The target is enoyl-[acyl-carrier-protein] reductase from Clostridia.

Target sequence: MEKIALVTGSSRGIGKVIAEKLLLEGYTVYLHYCMNEELAKNTYEEFLNRKFKTRLICSDISNEDEIKKMFEKIKEESGYLDVLINNAASGVHKSIVDIRKRDWDFTFEVNARGTFLCSKYAVPLMKASTSLYKSIVNITSTGSQRYIPGYSLIGGTKAYIENLTKYMACELSSDGINVNAVSGGLVETDSLNYFQDKKLVIEEFKKRVPAGRLVVPEDIANLVSFLCNSNSEMIRGQTIVVDGGASLI

Starting binder sequence: MSYSHDILLYTFDLADALGVEISESELKKLSKAFNKAQRAERTDDPEKREKAYFELVEVANEILFK

Modelled complex:
Amino acid sequence: MEKIALVTGSSRGIGKVIAEKLLLEGYTVYLHYCMNEELAKNTYEEFLNRKFKTRLICSDISNEDEIKKMFEKIKEESGYLDVLINNAASGVHKSIVDIRKRDWDFTFEVNARGTFLCSKYAVPLMKASTSLYKSIVNITSTGSQRYIPGYSLIGGTKAYIENLTKYMACELSSDGINVNAVSGGLVETDSLNYFQDKKLVIEEFKKRVPAGRLVVPEDIANLVSFLCNSNSEMIRGQTIVVDGGASLI
Amino acid sequence: MSYSHDILLYTFDLADALGVEISESELKKLSKAFNKAQRAERTDDPEKREKAYFELVEVANEILFK
């Protein structure tokens, strides 16, 4: 039976690599973007050229009506959903005393409410799947649990998502839907290309990671794939940190 | 996550690794550059996004290698 996945924020970075992992495992994957159409189209065309079963969908995760329409389109095209990966995020970075209402609203609407609404509207489609095991995986950040200057809004939304993960896991288990979170540490991505001396940057980071290297997006994707497999069915409502041990030292 | 978010987190972790303290005024500059990059990411304008990423990294480098 064809397995259908949606990965939000999957035009680049961790989201793209998660989508690629699922495609390699035989899923049909909806790639999702909000504004950067050129980047999303490039990823989509790359995956089509590799003969992957991929589809492209645009939705502003801060807008409930756009989220509803996205899931209506998935229902019309596929009829059901087996996997939802909530990876899309944005937000405002400011000191607490400088945060304005619109900064708070935007950050929570995208990250917290967006994750909640995507999960809510996915459930009917996930219940429509004949698979016995369906999975929601929420991508969070160690900034949910550790202090990062100016990160109170973004980190706070990630902490909310980790809490929501527990509640959804309990409430949705009887529908054959599991829910877990993956908290990534510092991840080596193509964002390092903006630094003049990325070799120096990588060497300094390696000193701080017990595993002796930076986490790469594939490390995150491997755990996400495992959490989408029924072999992980007794891991429910958990936030699992993938950081090579960095946060322990 | 977005390019600007990655760059922000790299900056804080590298500052910690190098023993660099980030002053209040430096943090405000970094926040301003990051938030500008986040706004640029909400446009369909690749030149505006690219400029914002390099401006963010410039601020990061000024902090890290002062």

Nothing here is measured in a laboratory; structures and outcomes alike are computed predictions.

Our model estimates that changing binder asparagine 35 to aspartate diminishes binding. Asn35, in helix 2, hydrogen-bonds to the backbone of target His93, whereas aspartate only grazes target Lys94. The likely reason is that a carboxylate cannot donate a hydrogen bond as the amide can. The starting design remains the parent sequence.

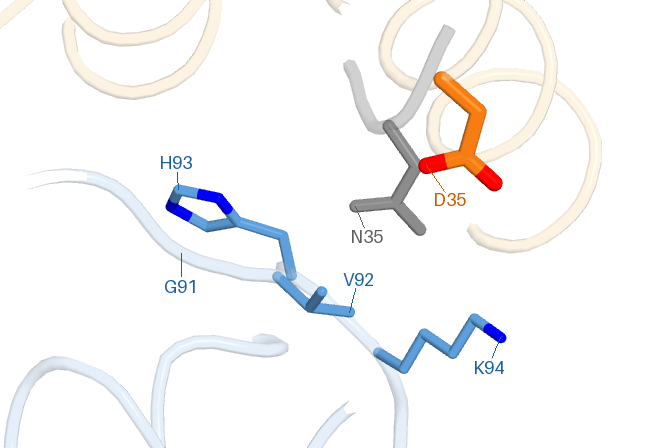
Binder asparagine 35 (gray, old) to aspartate (orange, new), with target Gly91, Val92, His93 and Lys94 in blue. In every panel, a dashed line is a polar contact in that particular model; the text goes by what most predictions agree on, which may be fewer bonds.

Applied together to the parent sequence, tyrosine 3 to lysine, proline 46 to alanine and arginine 49 to isoleucine are predicted to favor binding. In helix 1, Lys3 trades tyrosine's broad packing for a salt bridge to target Asp190, despite lying near the positive target Arg12. In helix 3, Ala46 makes no lasting contact and Ile49 gives up a hydrogen bond to target Asn36. No single replacement can be credited, and all three are carried forward.

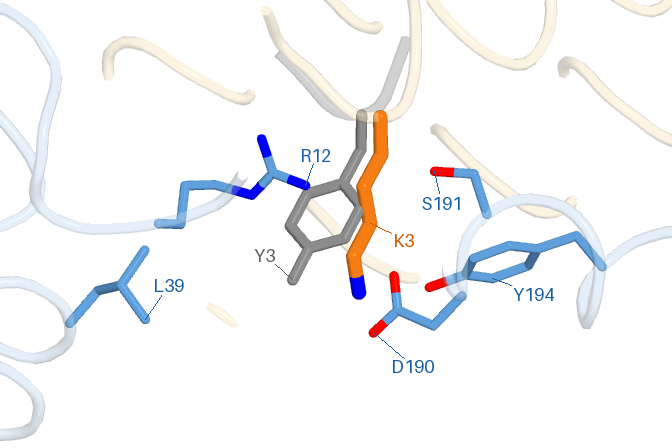
Tyrosine 3 to lysine, with target Arg12, Asp190, Ser191 and Tyr194.

Aspartate 13 to glutamate gives a better predicted binder. This helix 1 position keeps its packing against target Leu186 and Phe205 and now forms salt bridges with target Arg146 and Arg208. The extra methylene probably helps the carboxylate reach both arginines. This mutant becomes the parent sequence.

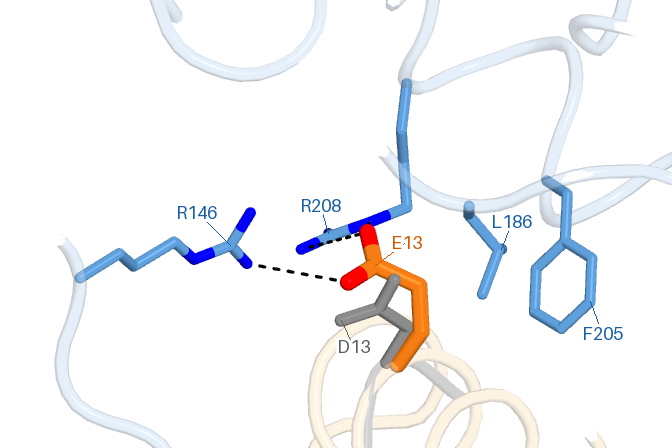
Aspartate 13 to glutamate, with target Arg146, Leu186, Phe205 and Arg208.

Once phenylalanine 34 is changed to leucine, computed affinity is much lower. From helix 2, the phenyl ring lies against target His93 and Ile154, while leucine reaches only the histidine. Binder His5 also loses its contacts with target Tyr151. The smaller side chain apparently underfills this site, and Phe34 stays.

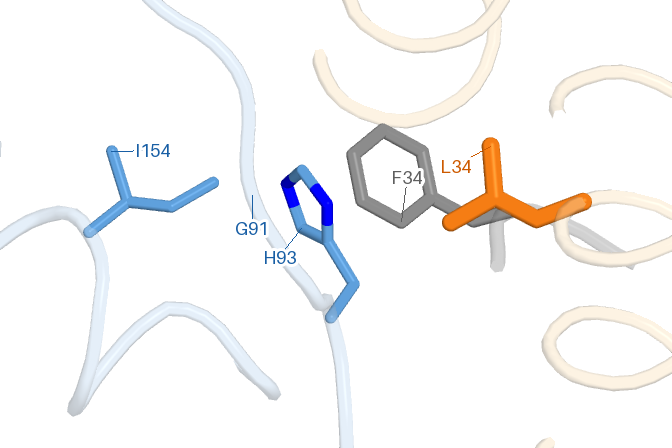
Phenylalanine 34 to leucine, with target Gly91, His93 and Ile154.

We estimate that combining aspartate 6 to glutamate, leucine 18 to tryptophan and aspartate 44 to asparagine greatly diminishes binding. The binder docks differently. In helix 1, position 6 exchanges hydrogen bonds to target Thr189 and Ser191 for contact with target Ile148 and Leu186, and position 18 moves from target Glu204 to a largely nonpolar patch around target Phe106. Loop residue Asn44 has no stable partner. The cause of the shift cannot be assigned, and the mutant is discarded.

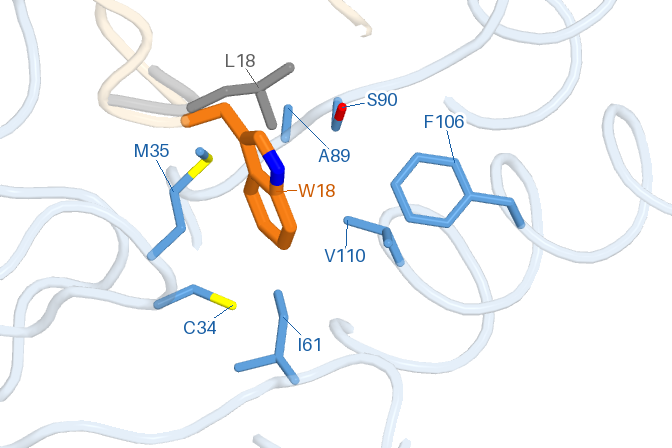
Leucine 18 to tryptophan, with the old binder laid onto the new pose, near target Cys34, Met35, Phe106 and Val110.

In the parent sequence, alanine 17 to glycine, phenylalanine 34 to histidine, arginine 42 to valine and phenylalanine 54 to tyrosine together strongly disfavor modelled binding. Gly17 loses most of its contact with target Arg208, Val42 meets target Met35 instead of Phe106, and Tyr54 stays against target Tyr194. His34, like leucine before it, misses target Ile154. That shared loss is suggestive, although the other replacements may contribute. None is kept.

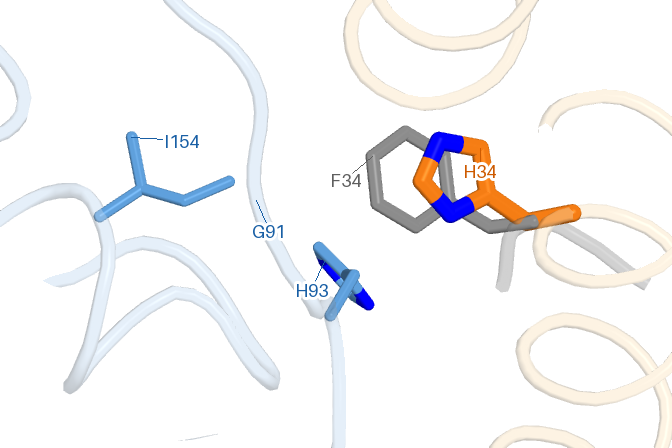
Phenylalanine 34 to histidine, with target Gly91, His93 and Ile154.

Phenylalanine 12 to histidine, leucine 27 to phenylalanine and aspartate 44 to asparagine give essentially no change in predicted binding. His12, in helix 1, replaces packing against target His93 with a hydrogen bond and adds another to the target Pro149 backbone. Phe27, in helix 2, spreads from that proline onto target His93 through Ser95, and Asn44 bonds to the target Glu37 backbone. The added contacts bring no net benefit, so the parent sequence stands.

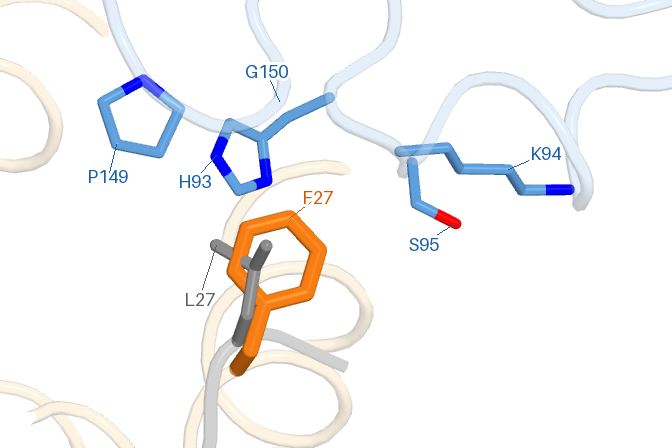
Leucine 27 to phenylalanine, with target His93, Lys94, Ser95, Pro149 and Gly150.

With serine 2 to glutamine, arginine 42 to tryptophan and tyrosine 53 to glycine in place, expected affinity is about the same. Near the N terminus, Gln2 hydrogen-bonds to target Arg12. Trp42, in helix 2, extends beyond target Phe106 to Cys34, Ser90 and Val110, while Gly53, in helix 3, lets go of target Tyr194. Gains and losses may cancel, and the mutant is not retained.

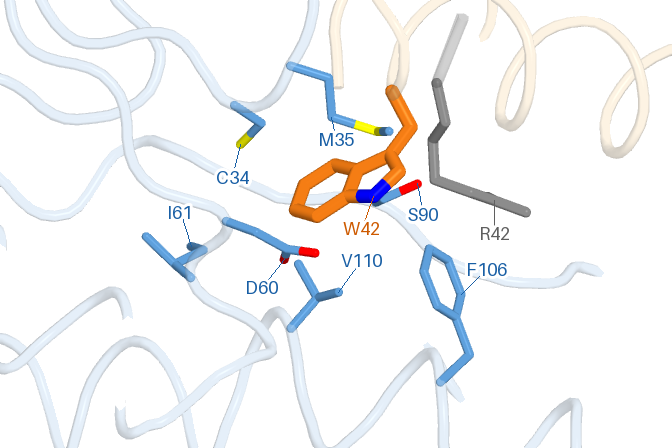
Arginine 42 to tryptophan, with target Cys34, Ser90, Phe106 and Val110.

Our model estimates that alanine 17 to isoleucine, leucine 18 to tryptophan, phenylalanine 54 to glutamine and valine 57 to glycine jointly boost binding. Ile17 covers target Glu204 and Phe205 as well as Arg208, and Trp18 adds contact with target Leu200 and a hydrogen bond to target Glu204. Gln54 remains against target Tyr194, which Gly57 scarcely reaches, while binder Ala60 and Asn61 newly engage target Phe195 and the Tyr194 backbone, respectively. Fuller packing by helix 1 and a closer approach of helix 3 are both plausible causes. All four replacements enter the parent sequence.

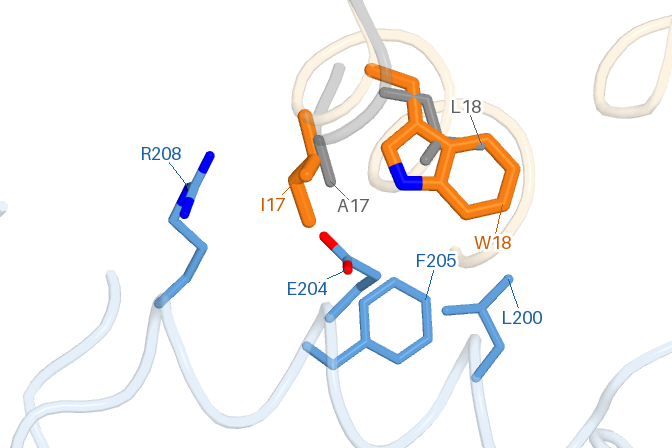
Alanine 17 to isoleucine and leucine 18 to tryptophan, with target Leu200, Glu204, Phe205 and Arg208.

Applied to this parent sequence, tyrosine 10 to tryptophan is predicted to disfavor binding. Both rings project from helix 1 among target Leu186, Leu192, Phe195 and Phe205 and bond to the target Val187 backbone. Tryptophan reaches further nonpolar residues but loses tyrosine's hydrogen bonds to target Thr189. The pocket seems to suit a ring tipped with a hydroxyl, and Tyr10 is kept.

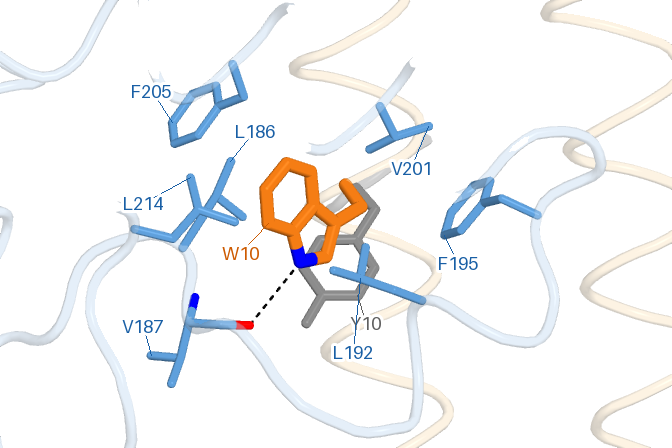
Tyrosine 10 to tryptophan, with target Leu186, Val187, Leu192, Phe195 and Phe205.

Lysine 32 to arginine brings no appreciable change in computed binding. Neither side chain at this helix 2 position holds a contact with the target, and the charge is conserved. The parent sequence is unchanged.

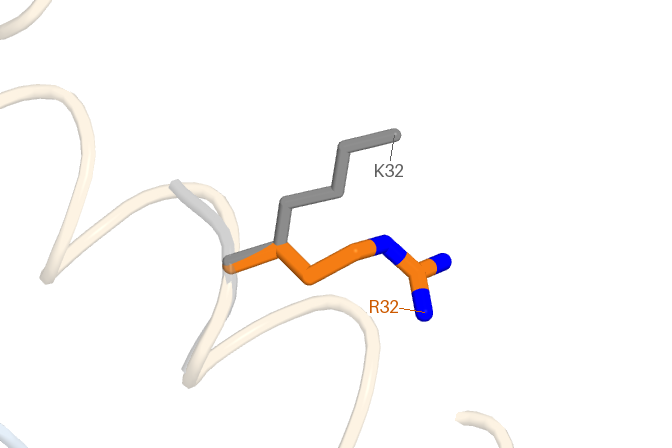
Lysine 32 to arginine, with no target residue near enough to draw.

Once lysine 3 to threonine, phenylalanine 12 to tyrosine, isoleucine 17 to leucine and phenylalanine 65 to tyrosine are introduced, predicted affinity is lower. Thr3 touches target Ser191 and Tyr194 but forfeits the salt bridge to target Asp190. Tyr12 hydrogen-bonds much as His12 does, while Leu17 and loop residue Tyr65 keep the existing partners. Binder Tyr10 also loses a hydrogen bond to target Thr189. These polar losses may explain the decline, but no replacement is isolated and none is adopted.

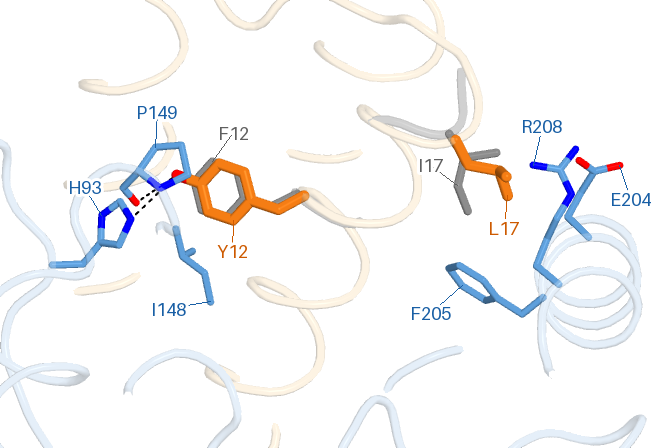
Phenylalanine 12 to tyrosine and isoleucine 17 to leucine, with target His93, Ile148, Pro149, Glu204, Phe205 and Arg208.

By our estimate, leucine 8 to glycine diminishes binding. Leu8 rests against target His93 and Tyr151, whereas glycine only brushes the tyrosine. Removing the side chain probably leaves a gap and may also loosen helix 1. Leu8 stays.

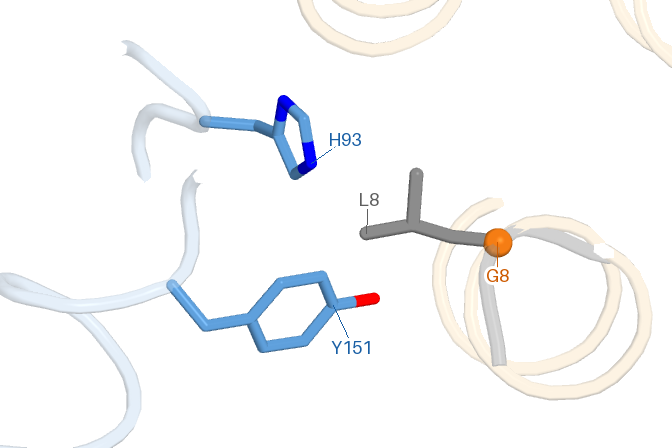
Leucine 8 to glycine, with target His93 and Tyr151.

Added to the parent sequence, methionine 1 to glutamine, tyrosine 53 to glutamine and glycine 57 to tyrosine strongly disfavor predicted binding. Gln1 keeps a backbone hydrogen bond to target Arg12 but loses methionine's contact with target Ala89. Gln53 and Tyr57 both gain hydrogen bonds to target Tyr194, yet binder Lys3 loses its salt bridge, Ile7 its contact with target Phe195, and Trp18 its bond to target Glu204. Bulk at position 57 may displace helix 1, though this is not tested alone. The mutant is dropped.

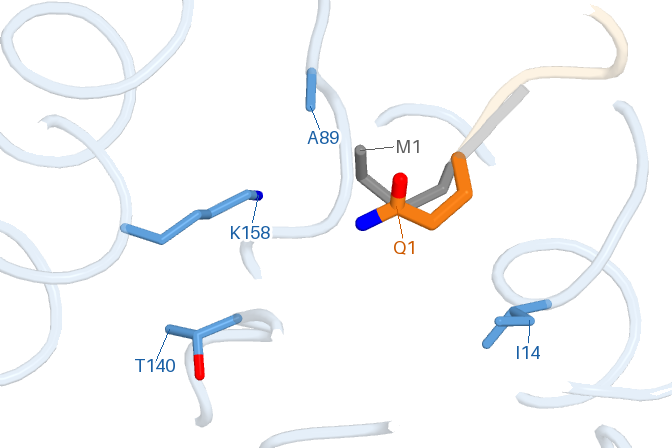
Methionine 1 to glutamine, with target Ile14, Ala89, Thr140 and Lys158.

Serine 31 to threonine gives a worse modelled binder. Ser31, in helix 2, sits against target His93 and hydrogen-bonds to it, whereas threonine makes only glancing contact. Nearby, binder Leu27 and Phe34 lose touch with target Pro149 and Ile154, respectively, suggesting that the added methyl disturbs a close fit. Ser31 is retained.

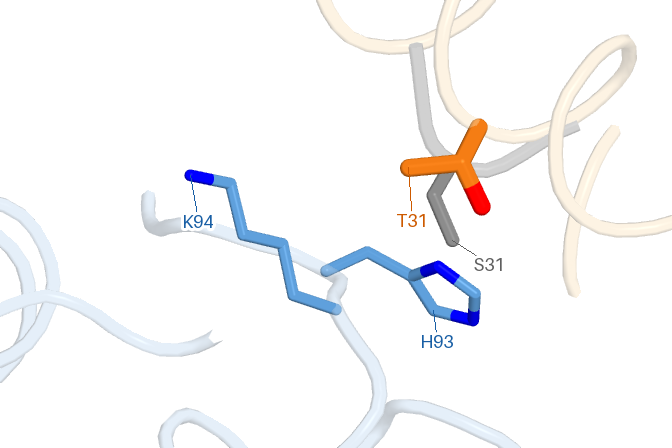
Serine 31 to threonine, with target His93 and Lys94.

The best design, predicted to bind far better than the start, carries Lys3, Glu13, Ile17, Trp18, Ala46, Ile49, Gln54 and Gly57, and its interface is modelled with confidence.

Final binder sequence: MSKSHDILLYTFELADIWGVEISESELKKLSKAFNKAQRAERTDDAEKIEKAYQELGEVANEILFK

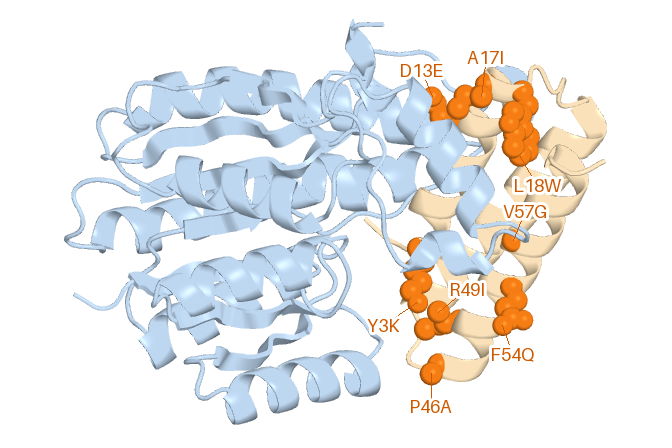
The final complex, with the target pale blue, the binder pale orange and side chains that differ from the start as orange spheres.

For this target, the predictions favor a binder whose helix 1 places Tyr10 among target Leu186, Phe195 and Phe205 with a hydrogen bond to target Thr189, and Leu8 against target His93 and Tyr151. Glutamate is preferred to aspartate at position 13, although its salt bridges do not persist in the final model. Helix 2 fits around target His93 with a small hydroxyl at 31, a phenyl ring at 34 that also reaches target Ile154, and an amide at 35. Support for lysine at 3, large hydrophobic side chains at 17 and 18, and glycine at 57 comes only from combined replacements. The predictions argue against enlarging binder residues 10 or 31, shrinking 8 or 34, or making 35 acidic, and they do not reliably reward extra contacts alone.